# Minibinder substitutions against a putative esterase

Target, a putative esterase (possibly one domain of it): MSLWRTVPDIEQINARQKNTIGEVLDIRFEGFDDESLTASMVVDHRTHQPYGLLHGGASVVLAETVGSVASYLCIDPSKFYCVGLEINANHLRGVRSGRVTAVARAIHIGRTTHVWDIRLTSDEGKASCVSRLTMAVVPLGENPPAR

Starting binder, 94 residues: GRRFYYVDQLAKKGLDNVTVESAASFVRQLIANVIDEPERKKAFLAHFKTVSKEDQKTVIKAVKIYLKNAKNISKELRKALKEFLKDLEKILKQ

The predicted pose of the binder on its target:
């Protein structure tokens, strides 16, 4: 039984990273299963903090990106859109190079709120970050609410 | 049962077209989703049994390419991937 209202199209999702922070940080959507969406992000000078470890904020960008796309894939986009409401993260382990891989899994898919569990692992298979993202699901109106 | 669509994504390229990058992409998903989660590993192997022999060979090739090209992964992860590869090869022979 699939979580997804829209079957993920990884090529199309990645194409939409063009001219965004996702392109700048080399975020790549990798694939999915029936209940999860996976993306990765480079660990190099683009995502380093001053001591040469993966910046905690960069990890949050990856988490928000994968969770936001996952939420979009769970709604009817002709009737709704999603916006980030809250994200939190705990940074568990430093990473110096390679990639970190984020897996988003749903905690709650409601009419007005989605909550995502997002886990980041290094290429060595070790947890680097755990994150929770809350998305607001907003009806499309004639004039969507101003930001 | 549970379906791991990154198997389908990899298999779409075909056995002869598995690259270092496509193998790495696939194996990163195994590392993040499967290798250290016993229930998900069982579900992955169940799904793997249902795909074609050609697709099974493509998956096995990707893991082999990754192991050949991964220079700095931990000894623990390398061992886990080798054991997983043995499980995949056993299923292919069935």

The site lay mostly on the target's strands and loops, including an acidic stretch from Glu30 to Glu35. The binder's N-terminal residues ran along this stretch, its helix 2 crossed the strands near target Thr101, and its Leu77 rested on target Glu124.

All structures and effects on binding were computed, not measured. Each mutant was compared with its parent, the best design up to that point.

## The rim near target Glu124

Predicted binding after D36F and E76K improved, tentatively, and both were carried forward. Binder loop residue 36 went from grazing target Gly125 to grazing Glu124, while position 76 in helix 5 made no steady contact either way. Elsewhere, the binder gained hydrogen bonds from Asn33 to target Arg105 and from the Ser74 backbone to target Glu124. Shedding two carboxylates may have suited this acidic site.

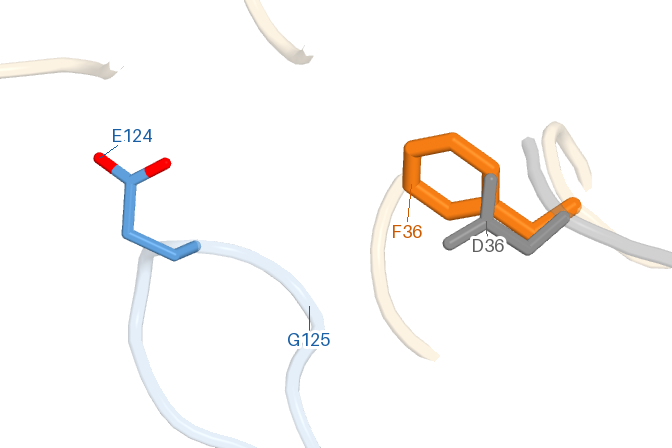
D36F beside target Glu124 and Gly125, with the old side chain gray, the new one orange and target residues blue. Dashes in these pictures mark polar contacts in a single prediction; some don't hold up in repeat predictions, and the text doesn't count them.

For R28Q with L77R, the computed call was much weaker binding than the parent's. Binder Arg28 in helix 2 had formed a salt bridge with target Glu30 and packed on Arg99, despite the nearby positive charges of target Arg28 and Arg99. The mutant could not be docked with confidence, so its contacts offered no explanation.

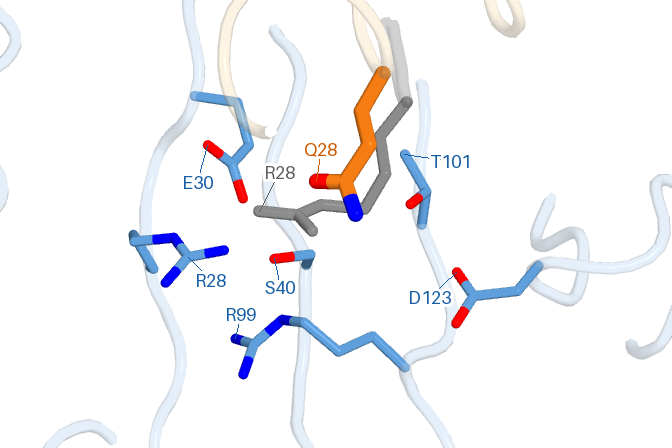
R28Q with target Glu30, Arg99 and Asp123.

Y6H with L77R was predicted to be strongly affinity-reducing. In helix 1, Tyr6 had packed on target Gly31 and Phe32, which the smaller, more polar histidine only brushed. Arg77 traded packing on target Glu124 for packing and a hydrogen bond at the Gly125 backbone. Binder Arg3 and Tyr5 lost hydrogen bonds to target Asp34, suggesting a loosened N-terminus.

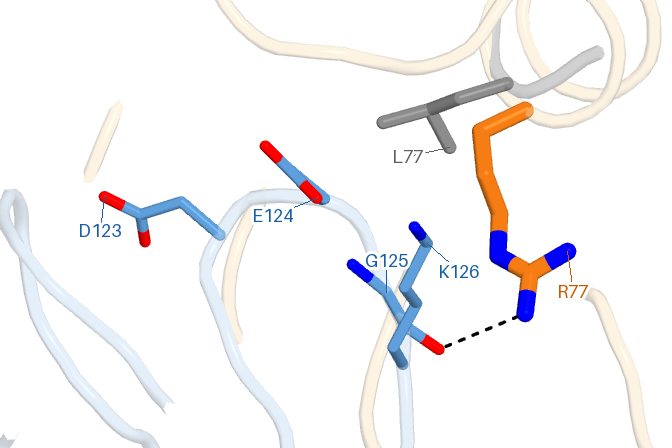
L77R with target Asp123, Glu124, Gly125 and Lys126.

There was reason to expect weaker binding from R2K with L77K. Lys2, in the N-terminal loop, kept the salt bridge to target Glu35 but lost arginine's packing there. Lys77 packed on target Glu124 as leucine had, without forming a salt bridge, so its charge brought no evident benefit.

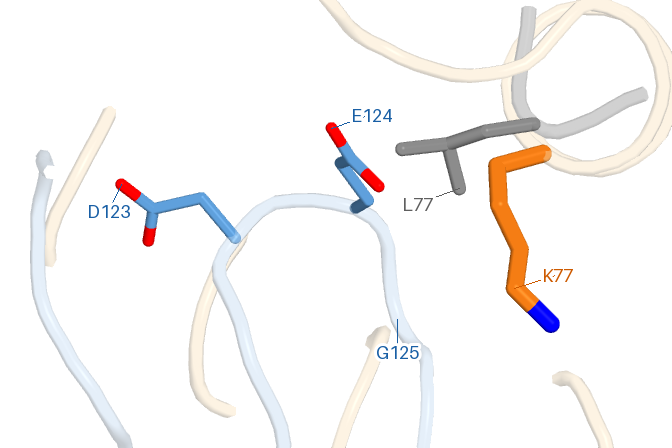
L77K with target Asp123, Glu124 and Gly125.

## The acidic stretch and neighboring strands

Modelled binding after R3V, Y5S and E37K was, tentatively, much reduced. Val3 lost the backbone hydrogen bonds that Arg3 made with target Asp34. Ser5 still touched target Phe32 but lacked tyrosine's backbone bond to it, packing on Asp33 and hydrogen bond to Asp34. Reversing the charge at binder loop position 37 removed a salt bridge to target Arg105. Any of these losses could have contributed.

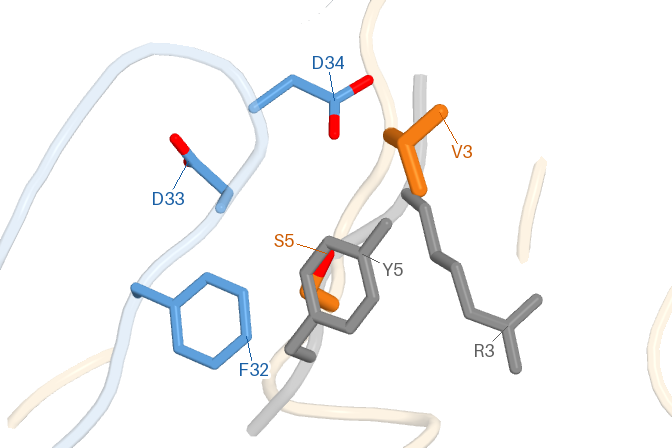
Y5S and R3V against target Phe32, Asp33 and Asp34.

The combination of R3K, Y6M and R28F was predicted to bind far more weakly than the parent. Lys3 preserved the charge but not the backbone bonds to target Asp34, and flexible Met6 scarcely reached target Phe32. Binder Phe28 packed on target Arg99 and Asp123 but could not pair with Glu30.

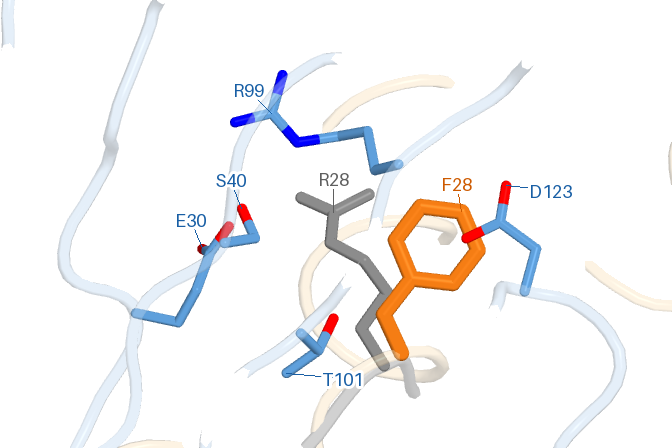
R28F with target Glu30, Arg99 and Asp123.

R2K with R3Q was classed as affinity-reducing in the predictions. Gln3 retained the backbone bonds to target Asp34 and added packing, while Lys2 again kept its salt bridge to target Glu35 without packing. Binder Phe4 and Tyr6 lost contact with target Asp33 and Gly31, respectively. Preserving the backbone bonds was apparently not enough.

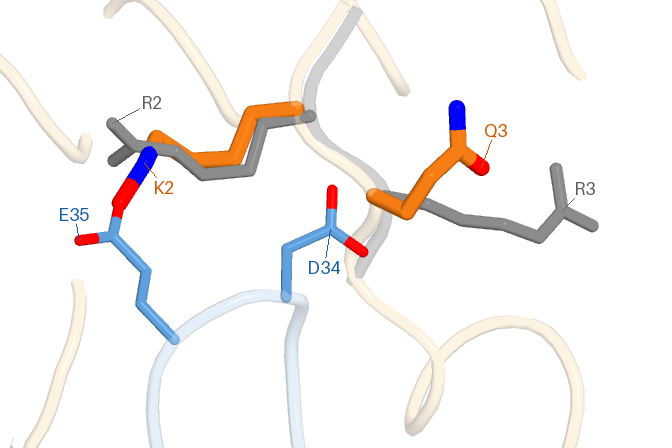
R3Q and R2K beside target Asp34 and Glu35.

Y6F with D87E was expected to make binding stronger, and this mutant became the parent. Where Tyr6 had packed on target Gly31 and Phe32, Phe6 made a backbone-to-backbone hydrogen bond with Phe32. Binder Arg2 and Tyr5 gained packing on target Asp34, although Tyr5 lost its hydrogen bond there. Position 87 in helix 5 had no steady contact before or after. Dropping the hydroxyl may have let the main chain settle against the target strand, but Y6F was not tested alone.

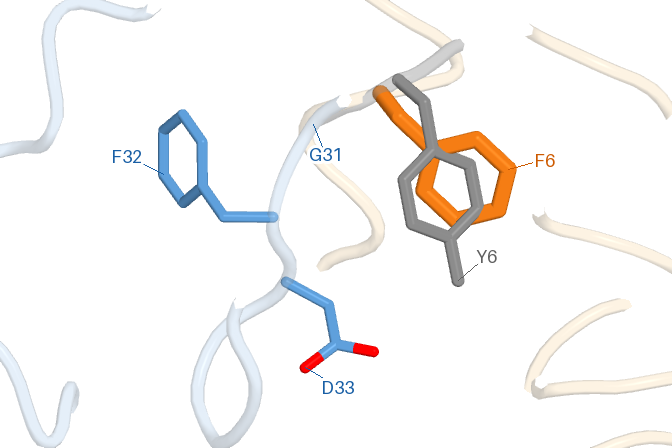
Y6F against target Gly31, Phe32 and Asp33.

## The helix 2 face

Predicted binding after R3E, E21Q and A32V fell sharply, on a tentative reading. Glu3 put a negative charge near target Asp33 and Asp34 and lost the backbone bonds. Neutral Gln21 in helix 2 gave up a salt bridge to target Arg28. Binder Val32 extended alanine's packing from target Thr101 to Val103 and Thr121, but binder Arg2 and Phe4 lost their contacts along the acidic stretch.

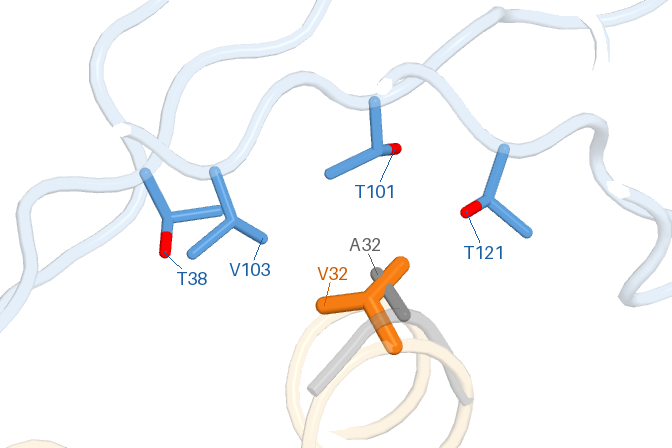
A32V with target Thr38, Thr101, Val103 and Thr121.

With R28N, I73H and L77N, the computed call was again far weaker binding than the parent's. Binder Asn28 hydrogen-bonded to target Asp123 in place of bridging to Glu30. Loop residue 73 lost its faint contact with target Glu124. Asn77 still packed on that glutamate and bonded to its backbone, while binder Ser74 lost its own bond there. The short amides seemed poor replacements for a long, charged arginine and a nonpolar leucine.

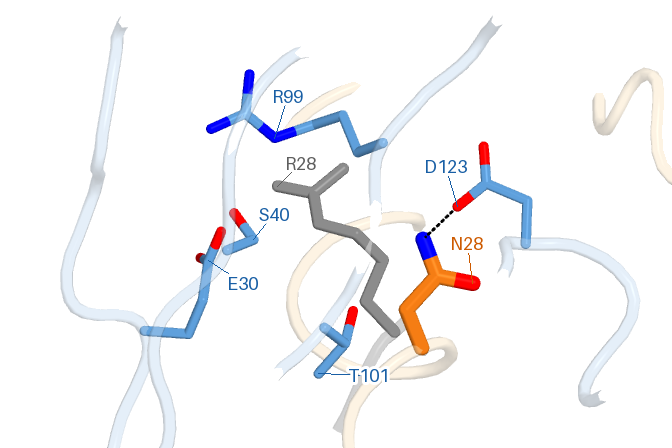
R28N with target Glu30, Arg99 and Asp123.

## The N-terminal loop and adjoining contacts

R2I, V18I and E83K together were predicted to be affinity-enhancing, and all three were kept. Ile2 gave up arginine's salt bridge to target Glu35 and its packing on Asp34, lying instead against Asp33 and Glu35. Binder positions 18, in a loop, and 83, in helix 5, made no steady contacts in either form. Taken with the lysine mutants, this suggested that packing mattered more than charge at position 2, although the other substitutions may have contributed.

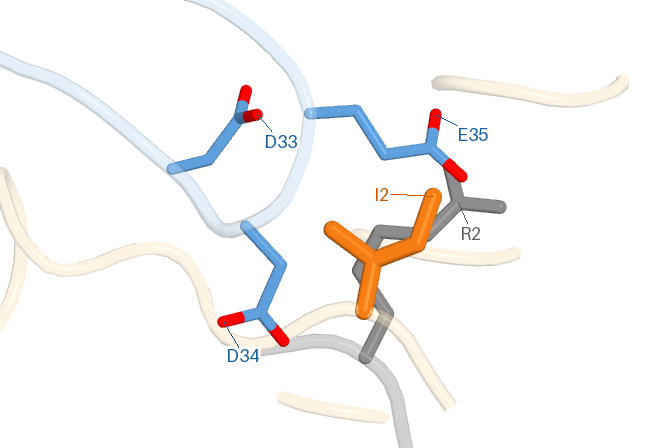
R2I against target Asp33, Asp34 and Glu35.

There was reason to expect much weaker binding from I2N with R3V. Polar Asn2 lost isoleucine's packing and only skimmed target Asp34 and Glu35. Val3 once more failed to make the backbone bonds to Asp34, so both residues appeared to have lost their hold.

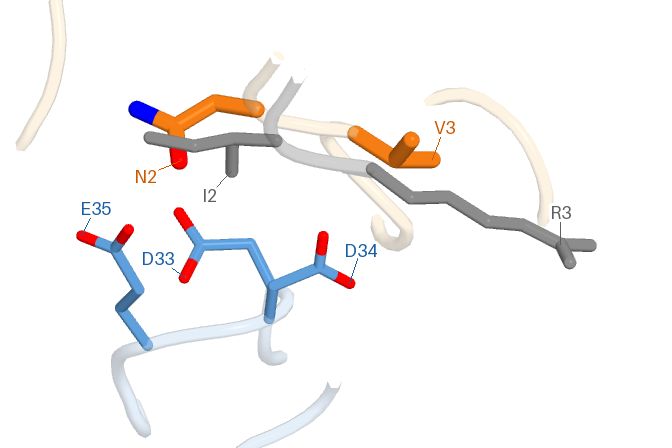
I2N and R3V near target Asp33, Asp34 and Glu35.

Modelled binding after R3Q, F4Y and F36Q was greatly reduced, again tentatively. Gln3 kept the bonds to target Asp34, and Tyr4 packed on target Asp33 as phenylalanine had. Binder Gln36 exchanged a marginal contact with target Glu124 for a hydrogen bond to the Gly125 backbone, and binder Ser74 lost a bond to Glu124. These modest changes did not explain so large a drop.

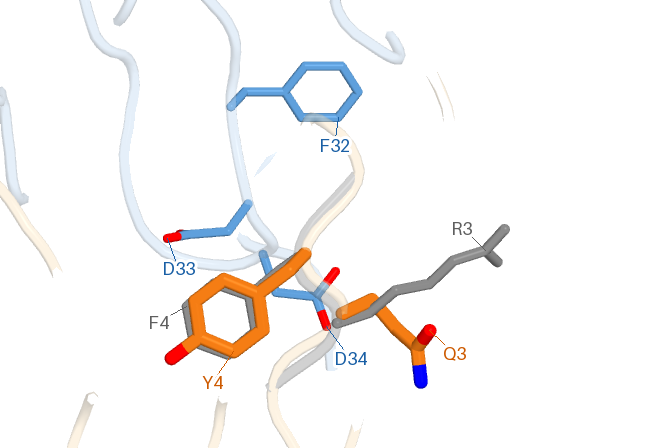
R3Q and F4Y beside target Phe32, Asp33 and Asp34.

Relative to the parent, F6M with A32F was predicted to weaken binding severely. Binder residues 5 and 6 both lost their backbone bonds to target Phe32. The new ring at binder position 32 reached beyond target Thr101 to Thr121, Ser122 and Asp123, while binder Gln29 lost its bond to the target Gly31 backbone. As with valine, extra bulk may have shifted helix 2.

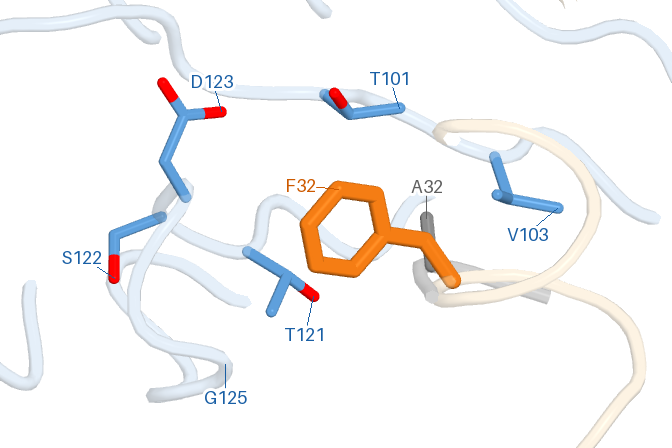
A32F with target Thr101, Thr121, Ser122 and Asp123.

F4M with F6D was computed to be strongly affinity-reducing. Met4 maintained the packing on target Asp33. Asp6 packed on target Gly31 and hydrogen-bonded to the Phe32 backbone, but the main-chain pairing made by Phe6 was gone, as was binder Gln29's bond to target Gly31. A carboxylate probably suited this acidic neighborhood poorly.

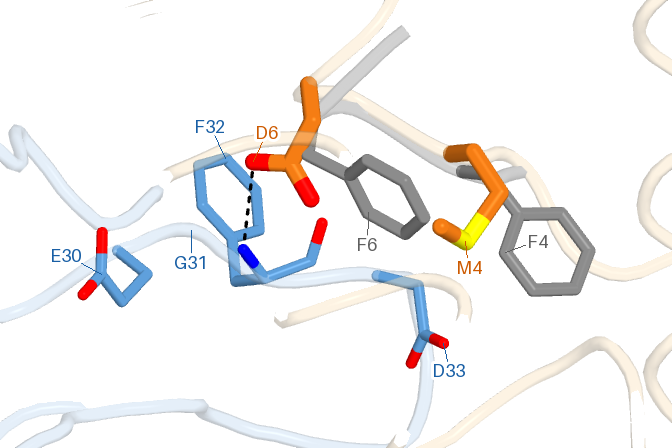
F6D and F4M against target Glu30, Gly31, Phe32 and Asp33.

## The resulting complex

The best design carried R2I, Y6F, V18I, D36F, E76K, E83K and D87E. It had a confidently modelled interface and was predicted to bind far better than the starting binder.

Final sequence: GIRFYFVDQLAKKGLDNITVESAASFVRQLIANVIFEPERKKAFLAHFKTVSKEDQKTVIKAVKIYLKNAKNISKKLRKALKKFLKELEKILKQ

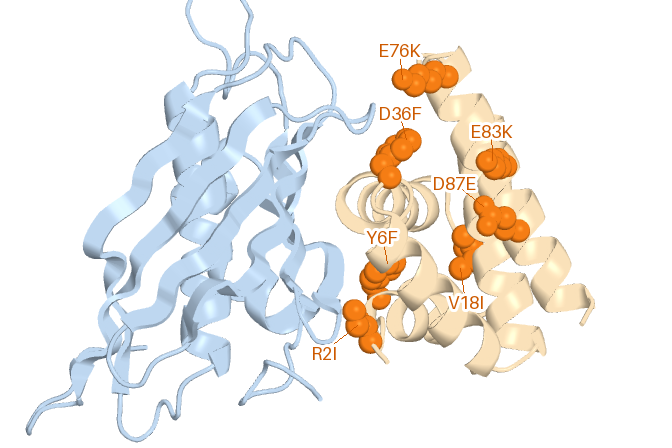
The final complex, with the target pale blue, the binder pale orange and side chains differing from the start shown as orange spheres.

## What the target wants

Because substitutions came in groups, individual preferences remain inferences. The predictions favored a binder whose main chain bonded to target Phe32 and Asp34, supported by nonpolar Ile2, Arg3 and aromatic Phe4, Tyr5 and Phe6. On helix 2, they favored a small Ala32 against target Thr101, with Ser25, Gln29 and Asn33 supplying hydrogen bonds. The best design also retained salt bridges from binder Glu21 to target Arg28, binder Arg28 to target Glu30, binder Glu37 to target Arg105, and binder Arg40 to target Asp33 and Glu35. Near target Glu124, it kept Ser74 for hydrogen bonding and Leu77 for packing.

The predictions argued against replacing binder Arg3 or Arg28, enlarging Ala32, putting acidic or non-aromatic residues at position 6, or making position 77 polar or charged. Added contacts were no help in mutants that lost the backbone bonds along the target's acidic stretch.